Engineer: The target is a bacterial DndE family protein, with this sequence: MNYLPNEIVLSVKTTHKFSYIKQKVGITPNIMARIAILKALELDLKPSNLETPESLNQKIPRDIAFGDYSDIFNFGIKEYIDNHSYTGDITELITNLIETGSYKIGNFKKYQDLETSL

The starting minibinder is: QRVEYLIAILALRLLRRILRRRRRRRREEDDDEDDEDEGSEEHAEAKLEEAVEELEDDDDGDDRDFSRMVKYYTRRLLRMAKR

Folding the sequences together gives this model.
Amino acid sequence: MNYLPNEIVLSVKTTHKFSYIKQKVGITPNIMARIAILKALELDLKPSNLETPESLNQKIPRDIAFGDYSDIFNFGIKEYIDNHSYTGDITELITNLIETGSYKIGNFKKYQDLETSL
Amino acid sequence: QRVEYLIAILALRLLRRILRRRRRRRREEDDDEDDEDEGSEEHAEAKLEEAVEELEDDDDGDDRDFSRMVKYYTRRLLRMAKR
């Protein structure tokens, strides 16, 4: 079953953070979203413990967001949903996963800082 | 490229976490088996290698998807490590 929505949505805060990272390091927001989601899924936090946005901003189409990695994201999100008996909106879940991963990664100015934070 | 390497590492870490969780849940449900595992220390490389070895013998669709992903990301890491 495909769990990936037609688009993912970033908070205002995360949109600004990923834009800053792109400026400093050259990693695009869609790639940073992938890293954030994988980090958040690894943490396996209860839905109630995920960071939630105050406001939403950037939308990224599914194909751009996940690229050639749809299989791992679909599998990981399915597993998360099953493990936590999540019944809410999946687009919202992904936004919260990104917010959580973005928070854990923190701000950085060099690629090496990203590797260290993970 | 370095970003691809990082994504492959994170994907494999997630898969290993999922495998560990599924095996822990299975042990908790099994009444007939001694759950004391001498090698139950968290050995990331050994656990991943076990998953790769199981790929060729598995006909379950969900386990086949898991196995395919482990193979794929392991090969990406090996290619990038040769640099």

Analyst: All structures and outcomes here are predictions from a model, and real binding may differ.

Engineer: The first step makes L10I, R25I and D62S in the binder. L10, in helix 1, rests on the target's I35, L38 and L118, R25 hydrogen-bonds to its N83, and D62 grazes its F75.

Analyst: Predicted binding is weaker, so we keep the starting design. I10 loses the target's I35, perhaps because isoleucine branches too near the backbone, and I25 cannot make the hydrogen bond.

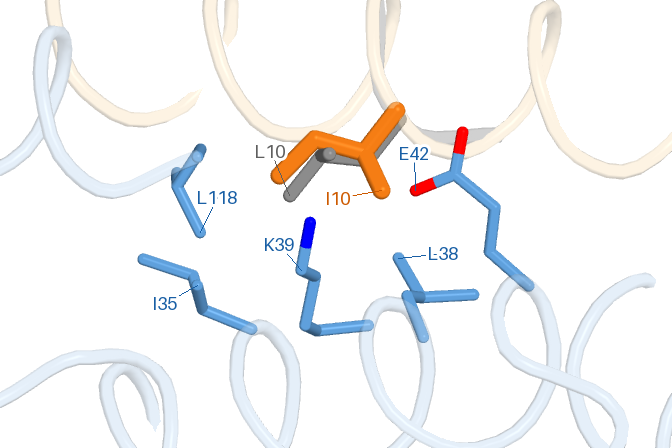
L10I beside the target's I35, L38 and L118, with the old side chain gray, the new one orange and target residues blue. Each close-up shows one of several predicted models, with close polar atoms joined by dashes; a bond that most other predictions lack is treated as absent in the text.

Engineer: What about R2N and L78A? R2 contacts the target's Y111 and pairs with its E115, while L78 has no stable partner.

Analyst: The modelled interface improves, making this the working design. N2 retains only the backbone hydrogen bond to the target's Y111, so that salt bridge seems dispensable. The contacts don't explain the gain.

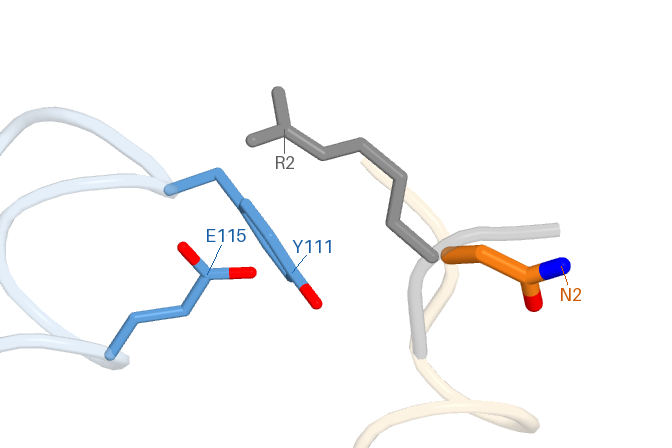
R2N near the target's Y111 and E115.

Engineer: Next come L6R, L15V and F66Y. L6 lies against the target's L114 and L118, L15 against its I72 and F75, and F66 against F75.

Analyst: Predicted affinity falls sharply, and the edits are dropped. Y66 keeps its contact, but R6 loses the target's L114 and the shorter V15 loses F75. Both hydrophobic patches are probably less well covered.

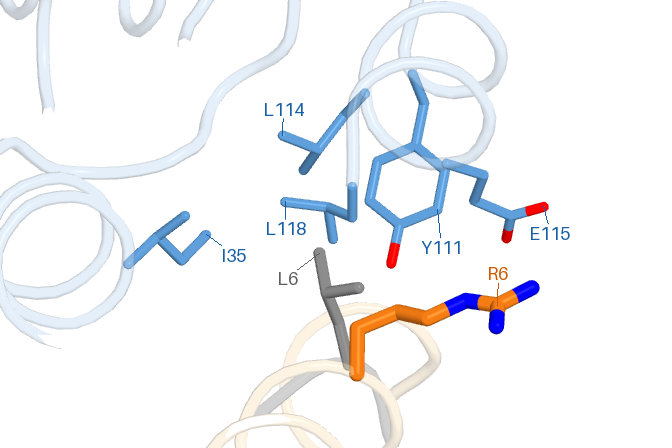
L6R among the target's Y111, L114 and L118.

Engineer: And V3P, I7L and D30G? V3 touches the target's I27 and I31, I7 its R34 and Y69, and loop residue D30 nothing consistently.

Analyst: These are expected to enhance affinity, and all carry forward. P3 keeps the target's I31, and L7 trades Y69 for I35. Proline often suits a helix's first turn, though no edit can be credited alone.

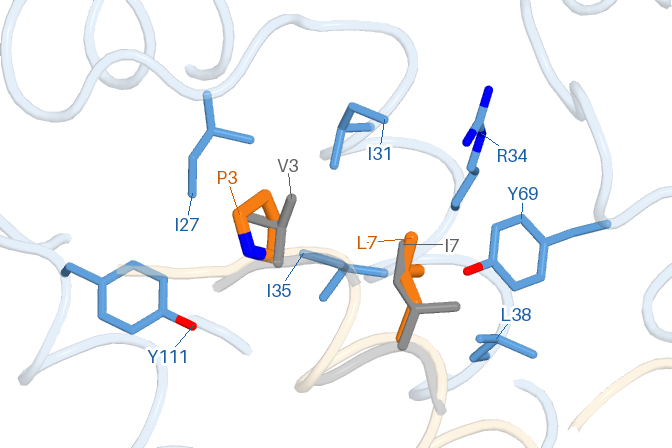
I7L and V3P with the target's I31, R34 and I35.

Engineer: Now L7T, L10F and L77D. L7 meets the target's R34 and I35, L10 its I35, L38 and L118, and L77, in helix 3, its F75.

Analyst: The modelled interface deteriorates badly, so the working design stands. F10 keeps the same partners, but T7 leaves the target's I35 and D77 leaves F75. Polar side chains likely suit these greasy surfaces poorly.

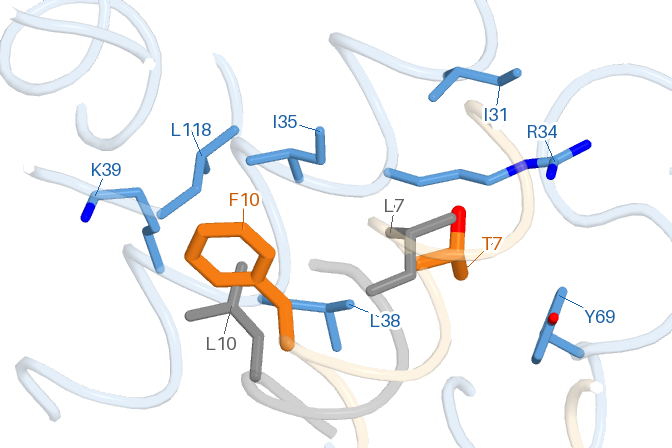
L7T and L10F near the target's R34, I35 and L38.

Engineer: How about E4L, R21Q and K71R? E4 hydrogen-bonds to the target's Y69, R21 pairs with its D44 and E79, and K71 brushes its D71.

Analyst: Predicted binding is about the same, and nothing is adopted. L4 and R71 make only glancing contact, and Q21 hydrogen-bonds to the target's D44. New packing by the binder's P3, L7 and R17 may offset the lost polar interactions.

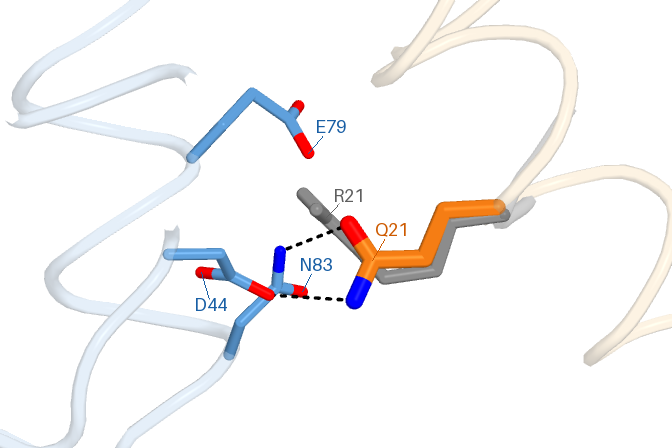
R21Q facing the target's D44, E79 and N83.

Engineer: Then R21K, L77K and A81I? R21 has those salt bridges and touches the target's N83, while L77 and A81 sit on its F75.

Analyst: They are predicted to impair binding and are discarded. K21 reaches only the target's D44, and both other residues leave F75. Since shedding the E79 bridge was tolerated in the previous step, uncovering F75 is the likelier cost.

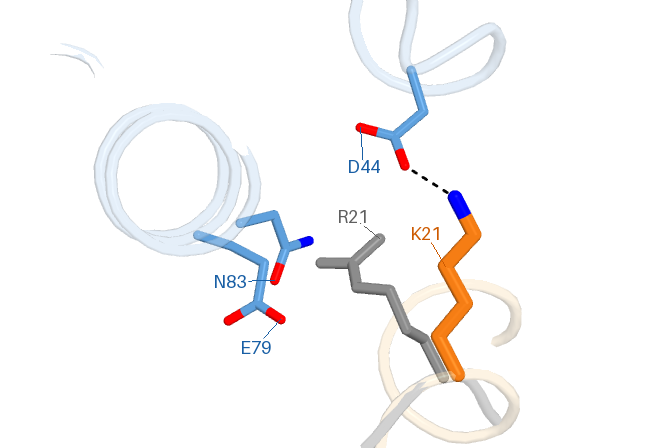
R21K beside the target's D44 and E79.

Engineer: Take L6R with R25F and A81L. L6 now nestles among the target's Y111, L114, E115 and L118. R25 bonds to its N83, and A81 touches its F75.

Analyst: Predicted affinity falls, so we set these aside. R6 holds on to the target's L118 alone and brings positive charge near K39, which probably repels it. F25 loses the hydrogen bond, and L81 only skims F75.

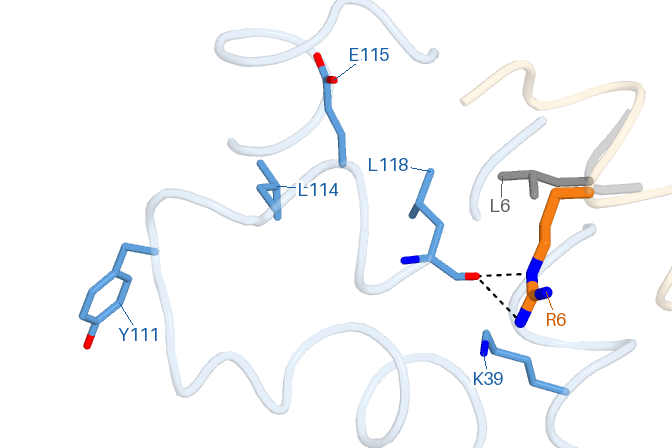
L6R near the target's K39 and L118.

Engineer: What of Y5F, R13E and A81Y? Y5 grazes the target's E115, R13 hydrogen-bonds to its L118 backbone, and A81 lies on its F75.

Analyst: Predicted binding is much weaker, and none is kept. E13 loses the bond and sits near the target's E42, likely setting acid against acid. F5 and Y81 find no lasting partner.

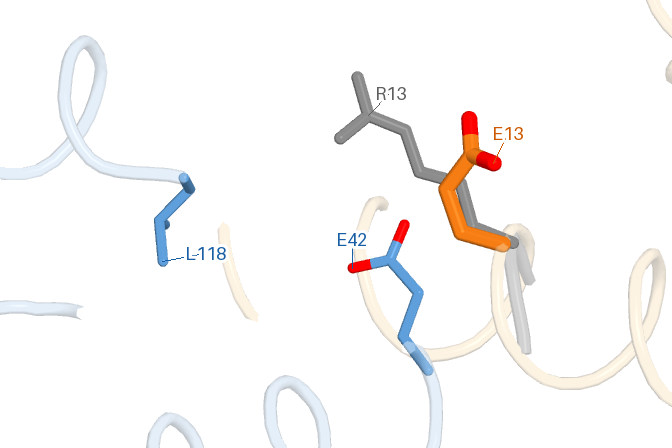
R13E with the target's E42 and L118.

Engineer: Consider L6T, R13M and L15E. L6 covers the target's patch around L114, R13 bonds to its L118, and L15 touches its I72 and F75.

Analyst: The modelled interface deteriorates severely, and the edits are rejected. The binder can't be placed reliably, so there are no new contacts to read. Shrinking one leucine and charging another plausibly weakens two hydrophobic anchors.

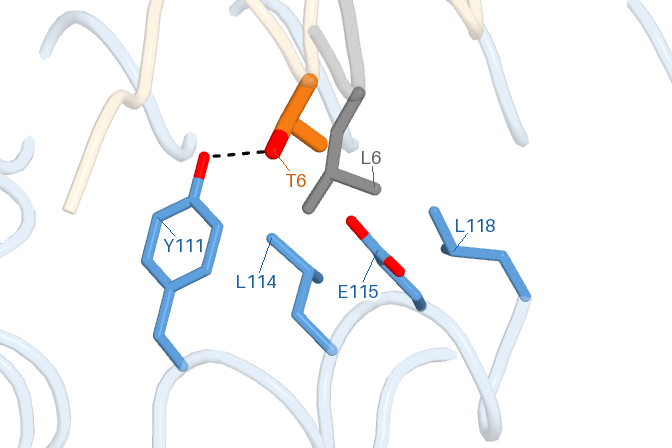
L6T and the target's Y111, L114 and L118.

Engineer: And R13M with P3V and E4L? Besides R13's bond, P3 contacts the target's I31 and E4 bonds to its Y69.

Analyst: Predicted affinity falls steeply, again with an uncertain binding position, so the working design stays. Valine was there originally and E4L was tolerated earlier. That casts suspicion on R13M, whose side chain cannot donate the hydrogen bond, though it never appears alone.

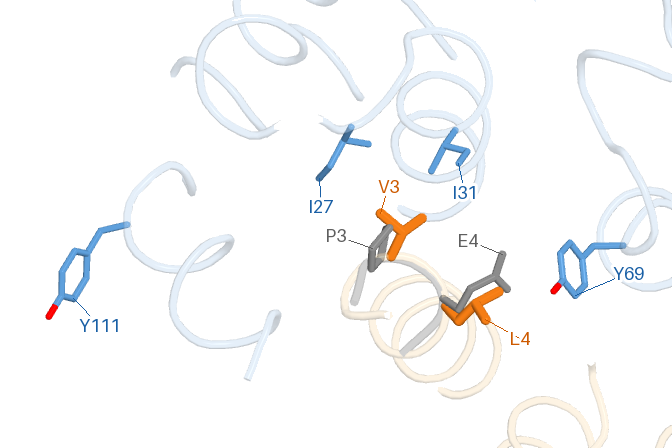
P3V and E4L with the target's I31 and Y69.

Engineer: Next are L6H, R17E and V70A. L6 occupies its usual patch, R17 bonds to the target's E42 backbone, and V70 touches its Y69 and I72.

Analyst: These are expected to reduce affinity greatly and aren't retained. H6 keeps leucine's partners but is more polar. E17 loses the bond and faces an acidic surface, and A70 hardly reaches the target's I72. Each could contribute.

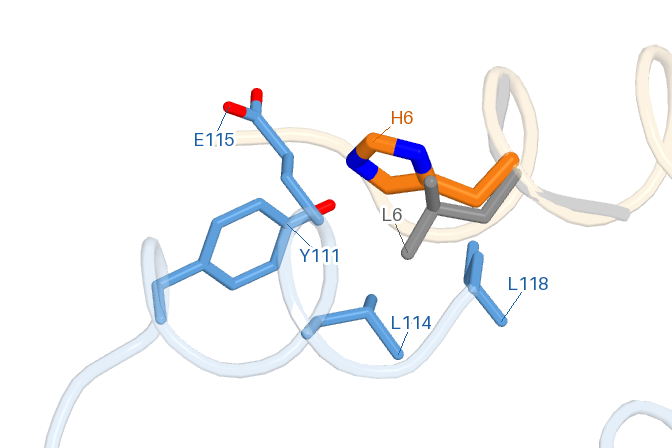
L6H against the target's Y111, L114, E115 and L118.

Engineer: What happens with Q1M, L7F and A78K? Q1 leans on the target's Y111, L7 on its R34 and I35, and A78 on its F75.

Analyst: Predicted binding is weaker, so they go no further. M1 keeps its contact, but K78 leaves the target's F75, and F7 exchanges I35 for L38, Y69 and F73. The binder shifts, possibly to accommodate the ring.

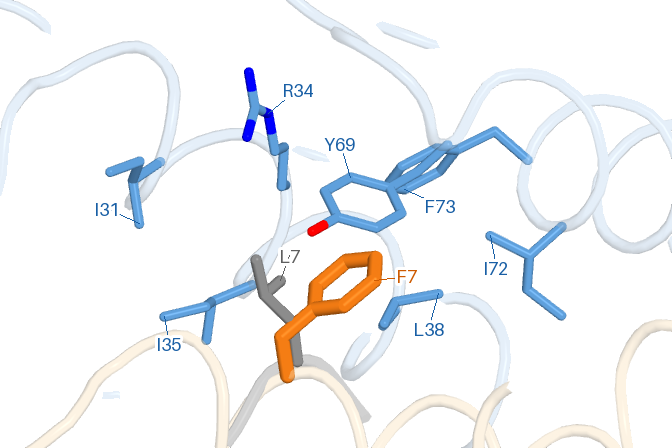
L7F among the target's R34, L38, Y69 and F73.

Engineer: Now L7I, L14V and A81L. L7 and A81 sit as before, and L14 touches the target's L41.

Analyst: The modelled interface improves, giving a new working design. I7 contacts the target's R34 and Y69, L81 skims F75, and V14 meets L38, L41 and E42. The smaller valine may seat the helix more snugly, but its effect isn't isolated.

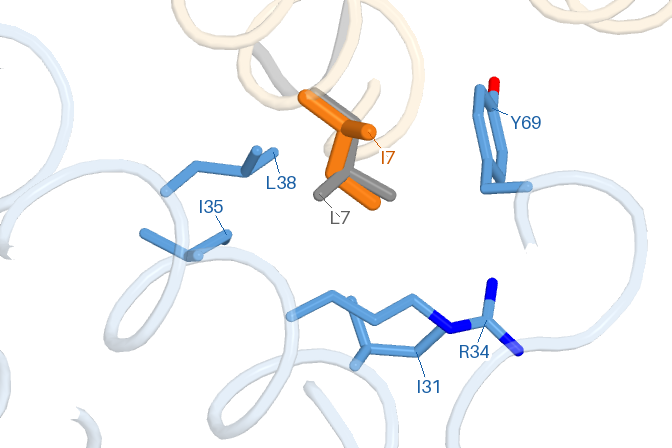
L7I beside the target's R34 and Y69.

Engineer: How do L6V, R17V and F66L fare? L6 is on the same patch, R17 bonds to the target's E42 and pairs with its D44, and F66 brushes its Y69.

Analyst: Predicted affinity falls, and we leave them out. V6 swaps the target's E115 for I35, and L66 finds F75. V17 still touches E42 and D44 but loses the hydrogen bond and salt bridge, a likely cost.

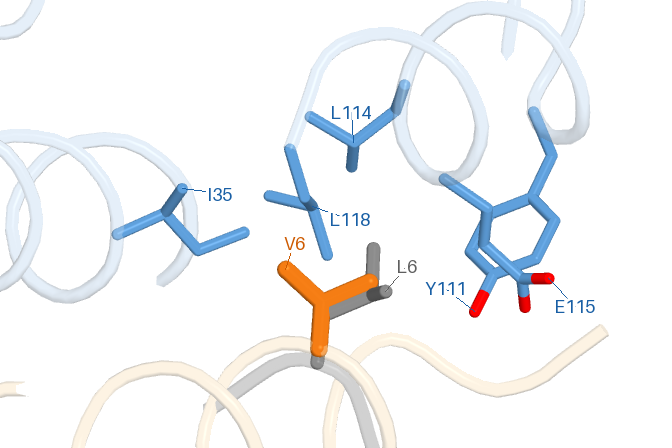
L6V near the target's I35, L114 and L118.

Engineer: And P3L, E4W and L81V? P3 rests on the target's I31, E4 bonds to its Y69, and L81 grazes its F75.

Analyst: They are predicted to impair binding and aren't taken up. L3 adds the target's I27 and Y111, and V81 settles on F75. W4 touches Y69 without the hydrogen bond, and the binder's I7 loses the target's R34. The added bulk may disturb neighbouring packing.

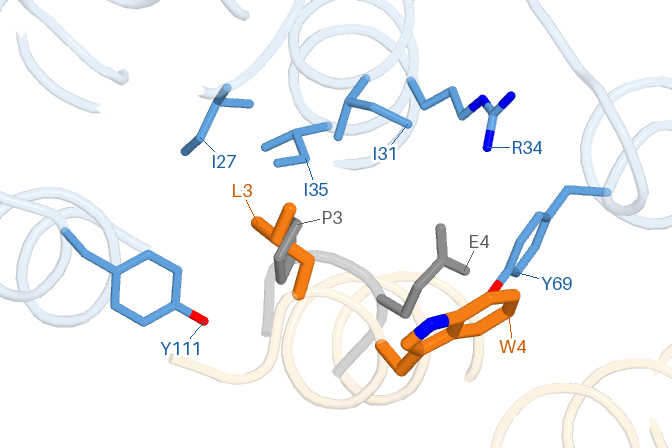
P3L and E4W near the target's I27, I31 and Y69.

Engineer: What about Y5R, R25E and S67L? Y5 and R25 only brush the target's E115 and N83, respectively, and S67 touches its Y69.

Analyst: Predicted binding is stronger, and all are kept. R5 forms a salt bridge with the target's E115, L67 spreads over D68 and Y69, and E25 stays peripheral. Charge pairing and broader packing probably help at these edges.

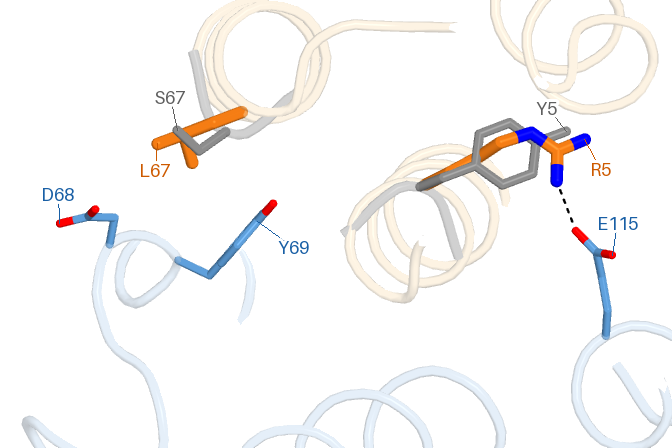
S67L and Y5R with the target's D68, Y69 and E115.

Engineer: Which design comes out best overall?

Analyst: That one, with predicted binding far stronger than at the start: QNPERLIAILALRVLRRILRRRRRERREEGDDEDDEDEGSEEHAEAKLEEAVEELEDDDDGDDRDFLRMVKYYTRRLARMLKR

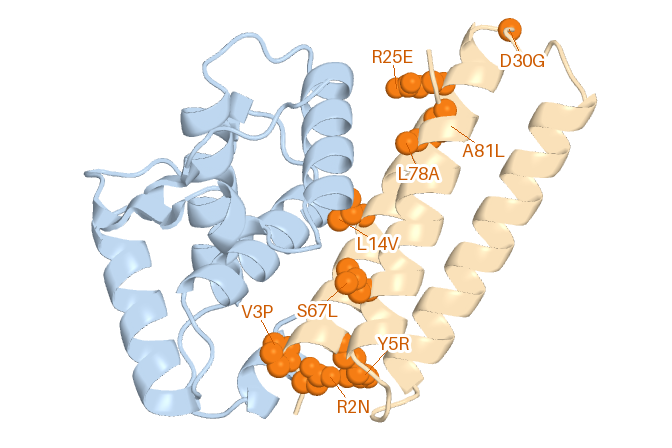
The whole final complex, target pale blue and binder pale orange, with side chains that differ from the start as orange spheres.

Engineer: So what does this target want from a binder?

Analyst: With the caveat that edits always came in groups, the predictions favor an aliphatic face on helix 1. The binder's L6, I7 or L7, L10 and V14 cover the target's I35, L38, L41, L114 and L118. The binder's L15, I18, V70, L77 and A78 cover the target's I72 and F75, with L67 on its Y69.

Around that core, they favor arginine at binder positions 5, 13 and 17, facing the target's E115, E42 and D44. Position 21 seems more tolerant. They disfavor replacing the binder's L6, putting threonine or a ring at 7, placing acids at 13 or 17, and adding charge at 15, 77 or 78, against the target's F75.